The target is a pectinesterase inhibitor domain-containing protein from Nepetoideae.

Target sequence: MPVSTSHKRRSRRRSNDSDSDDTEQTLRDLCSEIDKSDMCWNILKSELHRFSDSNDRDIFDGVIDLAIEKSKEIHEKINQWFSDSNNDKLKDKYNSCSKNYNDIDRNLEEARKNLDSDHYQKISDQINGAREKLNKCKHEFGADSFDPAHVRDRNNEIGLYLDMVRAAEDRLEDYDDDDDRKKN

Starting minibinder sequence: SLKERYEEFKAFVQEFSYVLEKLESSLSEEERSFFKSIRKILEAYFEDFEEFYEAYVEVEKKLQ

All structures and binding changes here are computed predictions, not laboratory measurements.

## Design 1: R39L

Binder R39 rests against target W81 and forms a salt bridge with target D84. Would R39L help or hurt the interaction?

Neither, really, in the prediction, so the starting design remains the running best. Leucine keeps the W81 contact, while the salt bridges from binder R39 and K36 to D84 disappear. New hydrogen bonds from binder S17 and K40 to the target backbone may compensate.

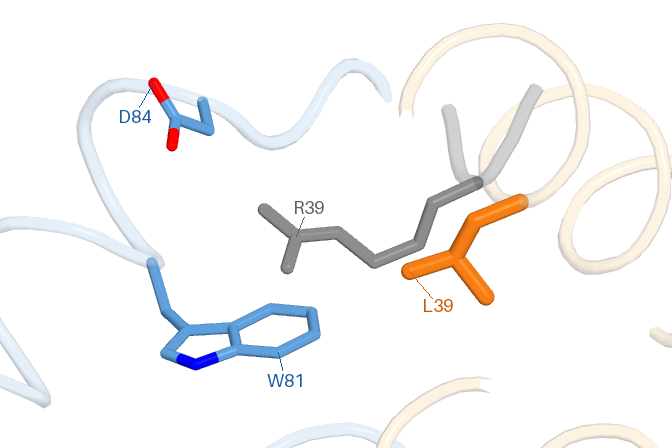
R39L with target W81 and D84, showing the old side chain in gray, the new in orange and target residues in blue. In every panel, a dashed line is a polar contact in that particular model; the text counts only contacts that most of the models share.

## Design 2: Q14E+A44E

Binder Q14 touches target F146 and D147 and hydrogen-bonds to the D147 backbone, while its own backbone bonds to target H150. Binder A44 has no steady contact. Is Q14E+A44E good or bad for binding?

Good, as modelled, and this becomes the running best. E14 keeps glutamine's contacts, and E44 adds a hydrogen bond to target N86. That bond may explain the gain, but neither mutation is tested alone.

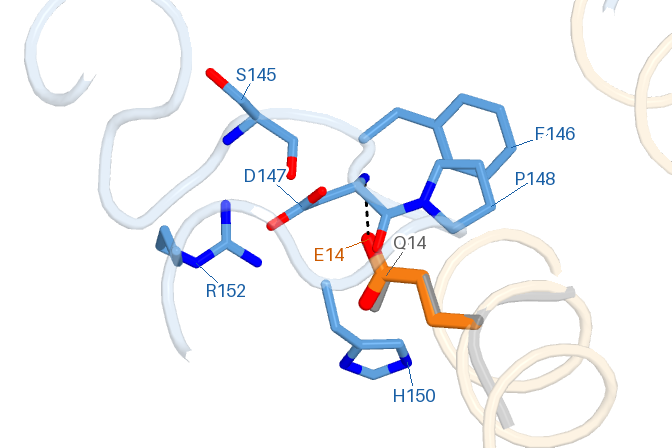
Q14E with target F146, D147, H150 and nearby residues.

## Design 3: E21P+R39S

Binder E21 forms salt bridges with target K77 and R154, and binder R39 meets target W81 and D84. What does E21P+R39S do to binding?

It greatly reduces predicted binding, leaving no reliable placement on the target. Proline may disrupt the first helix, and both mutations remove charges that pair with the target, so either could be responsible.

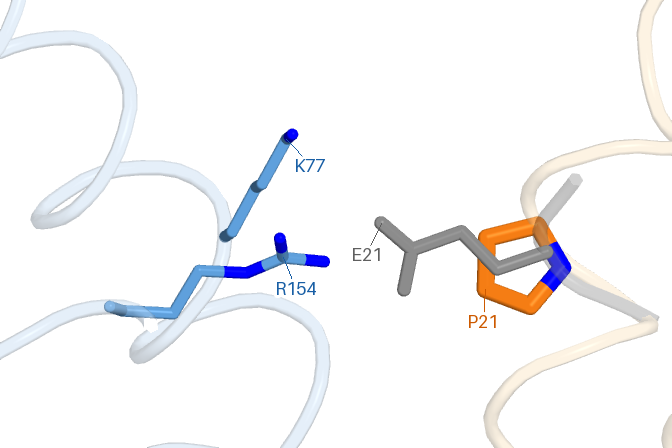
E21P with target K77 and R154.

## Design 4: E43W+E47T

Binder E43 hydrogen-bonds to target S85, and binder E47 lies against target N87. Does E43W+E47T make a better binder?

No, a far worse one is predicted, with no dependable bound structure. Tryptophan may be too bulky, or threonine may weaken the second helix, but their effects cannot be separated.

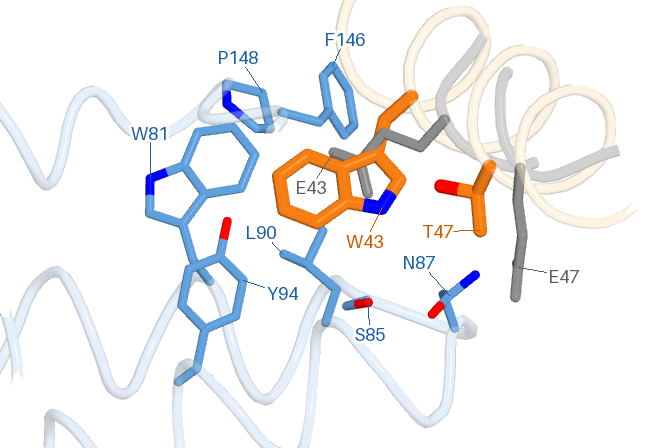
E43W+E47T with target residues including W81, S85, N87 and F146.

## Design 5: V13I+K40A

Binder V13 sits against target F146, while binder K40 only grazes target D84 and N86. Would V13I+K40A help or hurt?

Neither: predicted binding is about the same, and the pair is not kept. Both positions retain their contacts. Nearby, binder E43 gains contacts with target N87 and L90, while binder E47 approaches the similarly charged target D88. Small gains and losses may cancel.

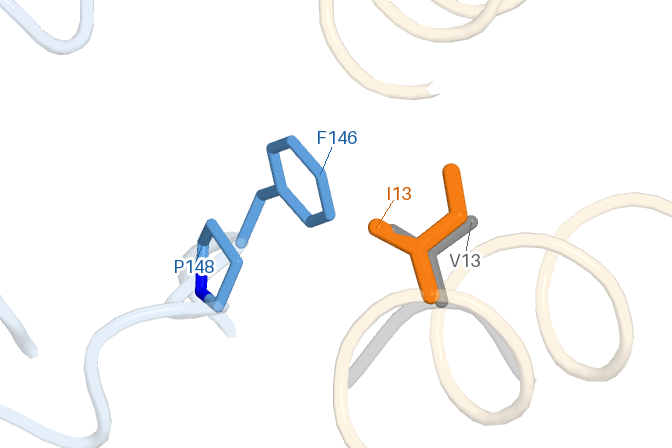
V13I with target F146 and P148.

## Design 6: S26K

Binder S26, in the first helix, makes no lasting contact with the target. Good or bad for binding: S26K?

Neither good nor bad, by prediction, and the running best stands. Lysine finds no steady partner either, probably because this position lies outside the interface.

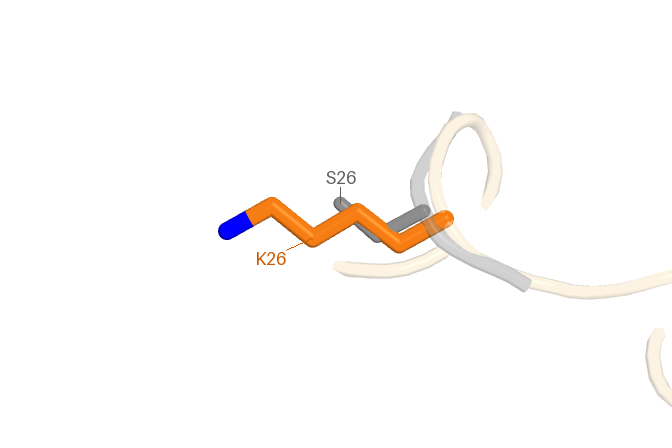
S26K, with no target residue near enough to draw.

## Design 7: F46E

Binder F46, in the second helix, packs against target F146. What is the consequence of F46E?

Predicted binding falls sharply, and the binder cannot be placed with confidence. Replacing an aromatic ring with a carboxylate probably removes hydrophobic packing and puts a charge against a nonpolar surface.

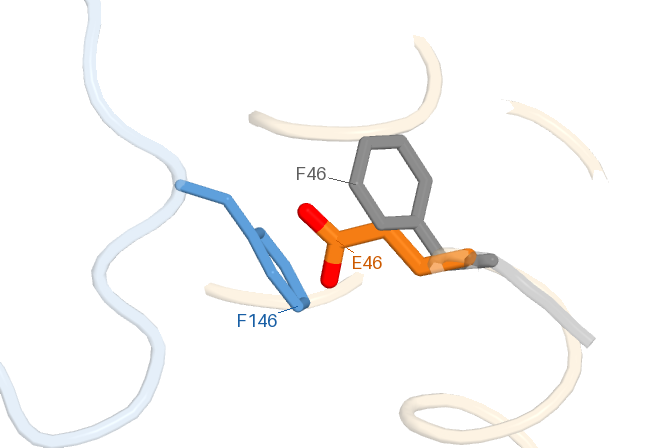
F46E laid onto the earlier design's pose, with target F146.

## Design 8: E43D

Binder E43 hydrogen-bonds to target S85. Does the shorter acid in E43D improve the binder?

No, it is predicted to bind worse. D43 loses the S85 bond and instead bonds through its backbone to target N87. It likely keeps the cost of a charge at the interface without glutamate's reach.

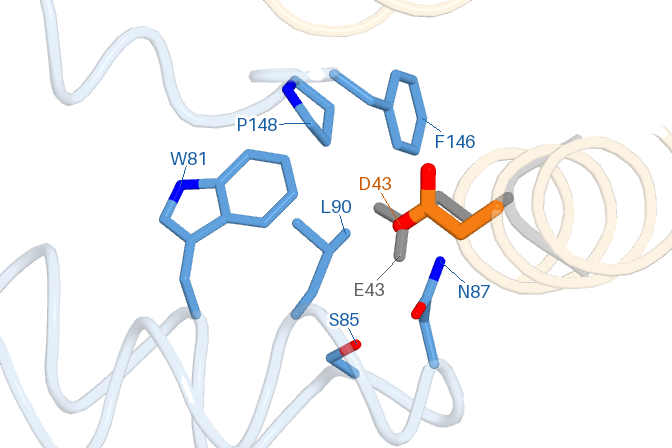
E43D with target S85, N87 and surrounding residues.

## Design 9: V13F

Binder V13 offers a small hydrophobic surface to target F146. Would V13F help or hurt?

It would hurt badly, according to the prediction. F13 touches both F146 and target P148, and binder E43 gains contacts with target S85 and N86. These contacts do not explain the loss, though the ring may crowd a space that accepts valine or isoleucine.

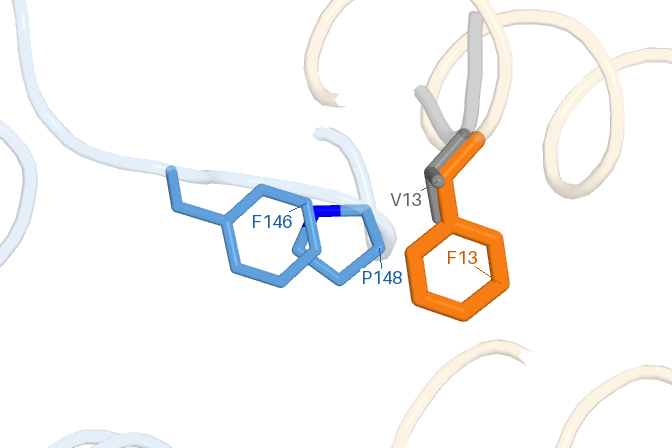
V13F with target F146 and P148.

## Design 10: S17L

Binder S17 nestles against target W81 and P148. Is S17L good or bad for binding?

Very bad, as computed. Leucine keeps P148 but loses W81, while binder K36 and E43 gain packing against target D84 and L90, respectively. A larger side chain here may keep the helix from seating closely.

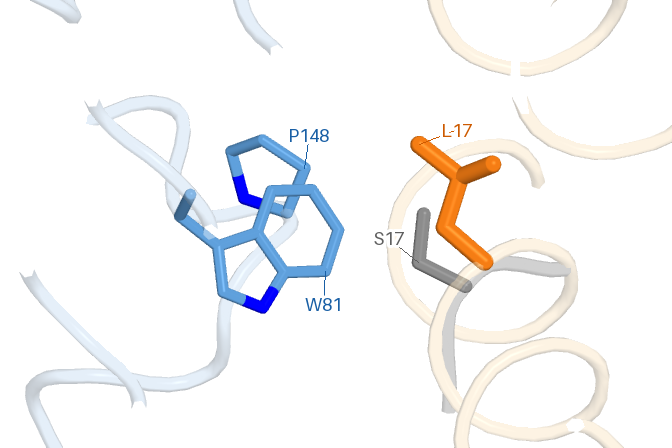
S17L with target W81 and P148.

## Design 11: R39L

With Q14E+A44E in place, binder R39 still contacts target W81 and pairs with target D84. How does R39L affect binding now?

Predicted binding is reduced. Leucine again keeps W81 without the salt bridge, and binder S17 trades its W81 contact for a bond to the target P148 backbone. Binder K40 gains no hydrogen bond this time, which may be why the outcome differs from design 1.

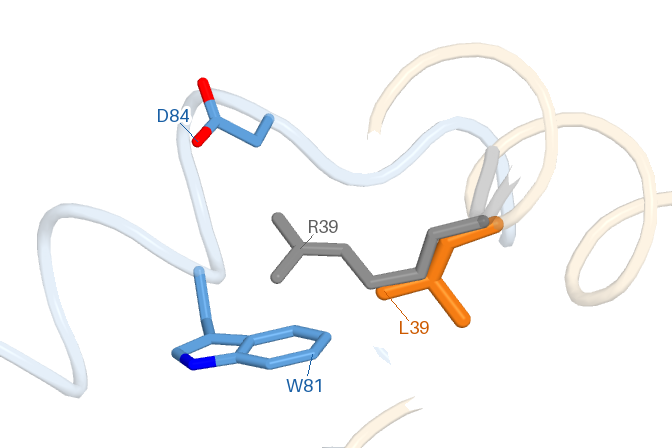
R39L with target W81 and D84.

## Design 12: E14L

Binder E14 lies along the target loop at F146, D147 and H150. Does E14L make a better binder?

No, it is expected to be far worse, and no convincing complex emerges. Leucine's side chain cannot hydrogen-bond to the D147 backbone, so a polar anchor is probably lost.

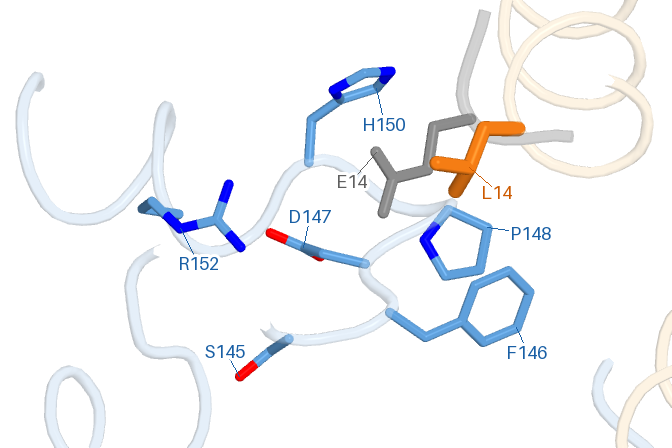
E14L with target F146, D147, H150 and nearby residues.

## Design 13: R39A

Binder R39 reaches both target W81 and D84. Would trimming it with R39A help or hurt?

It would hurt, in the prediction. Alanine has no stable target contact, presumably being too short to cover W81 and lacking the charge to pair with D84.

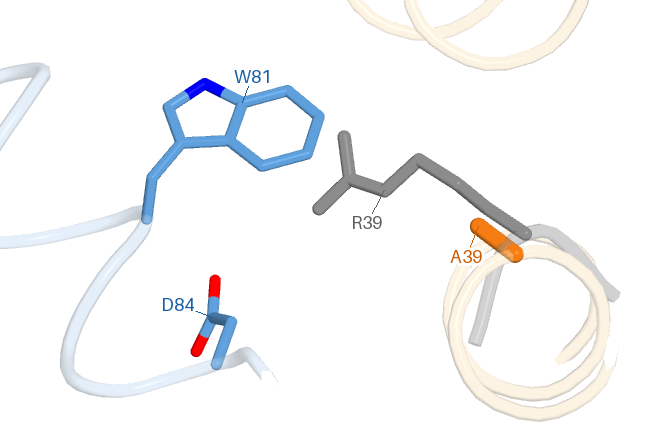
R39A with target W81 and D84.

## Design 14: E47L

Binder E47 leans on target N87. Good or bad for binding: E47L?

Good, by prediction, and E47L joins Q14E+A44E in the running best. Leucine keeps N87 and also reaches target F146, while binder K40 gains a bond to the target D84 backbone. Leucine likely extends the hydrophobic cluster around F146, and removing an acid near target D88 may also help.

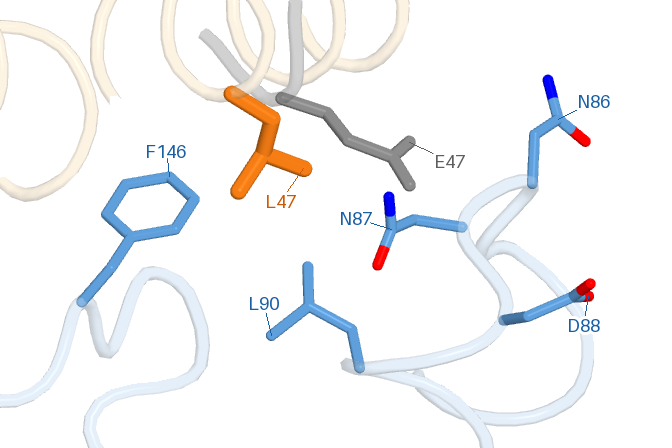
E47L with target N86, N87, D88, L90 and F146.

## Design 15: E14N

Binder E14 touches target F146 and D147, with hydrogen bonds to D147 and H150. What does E14N mean for binding?

Modelled binding is much reduced. Asparagine keeps the hydrogen bonds but loses F146. Binder E43 picks up F146, but binder S17 loses target W81 and binder K36 its salt bridge to target D84. Polarity alone seems insufficient without the length of glutamate or glutamine.

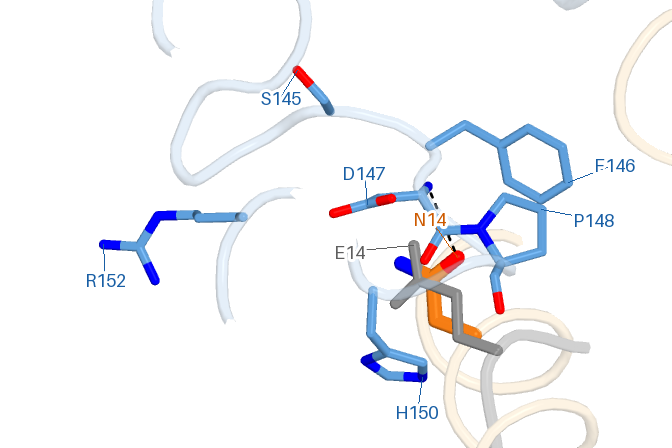
E14N with target F146, D147, H150 and nearby residues.

## Design 16: E43I

In the running best, binder E43 now rests against target P148. Does E43I make a better binder?

Yes, it is predicted to, and it becomes the running best. Isoleucine contacts target W81, F146 and P148, suggesting that this patch suits a medium-sized hydrophobic side chain. Binder S17 swaps its W81 contact for a bond to the P148 backbone. The gain comes even though binder K36 and R39 lose their salt bridges to target D84.

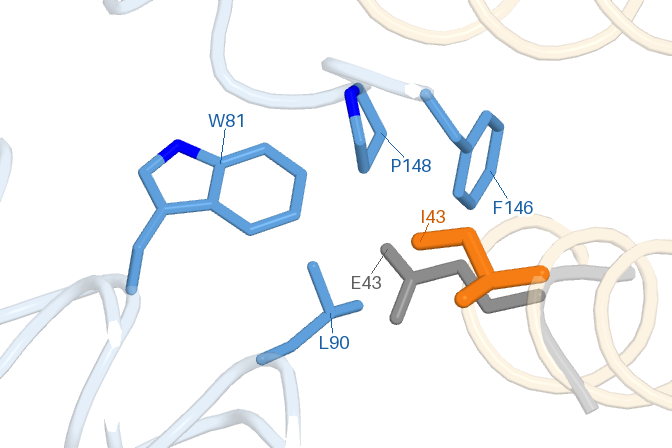
E43I with target W81, L90, F146 and P148.

## What this target wants

The best design overall carries Q14E+E43I+A44E+E47L. It is predicted to bind far better than the start, with a confidently modelled interface.

Final sequence: SLKERYEEFKAFVEEFSYVLEKLESSLSEEERSFFKSIRKILIEYFLDFEEFYEAYVEVEKKLQ

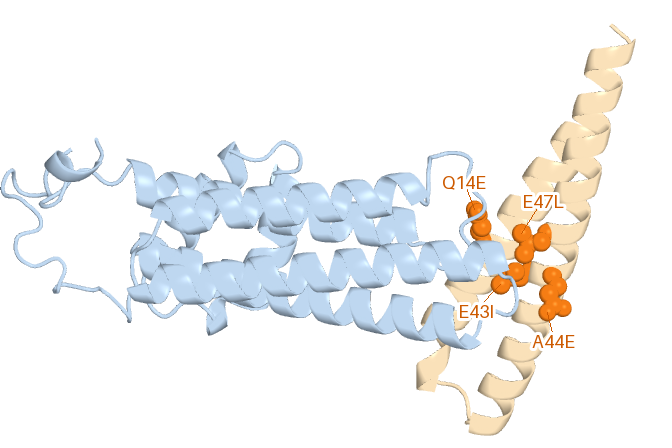
The final complex, with the target pale blue, the binder pale orange and side chains that differ from the start as orange spheres.

The predictions favor hydrophobic packing around target F146, extending to target W81, L90 and P148. On the binder, that means valine or isoleucine at 13, isoleucine at 43, phenylalanine at 46 and leucine at 47. They also favor a long polar side chain at binder position 14 to meet the target D147 backbone, and a small serine at 17 beside target P148.

Around this core, the favored design keeps binder R39 against target W81 and binder E44 bonded to target N86. Binder E21 pairs with target K77 and R154, though it is never changed alone. Binder K10, against target D144 and F146, and binder Y18, against target H150, remain untested.

On the binder, the predictions disfavor phenylalanine at 13, leucine at 17, a shorter or nonpolar residue at 14, leucine or alanine at 39, aspartate at 43 and glutamate at 46. Proline at 21 and tryptophan at 43 are also suspect, though each appears only alongside another mutation.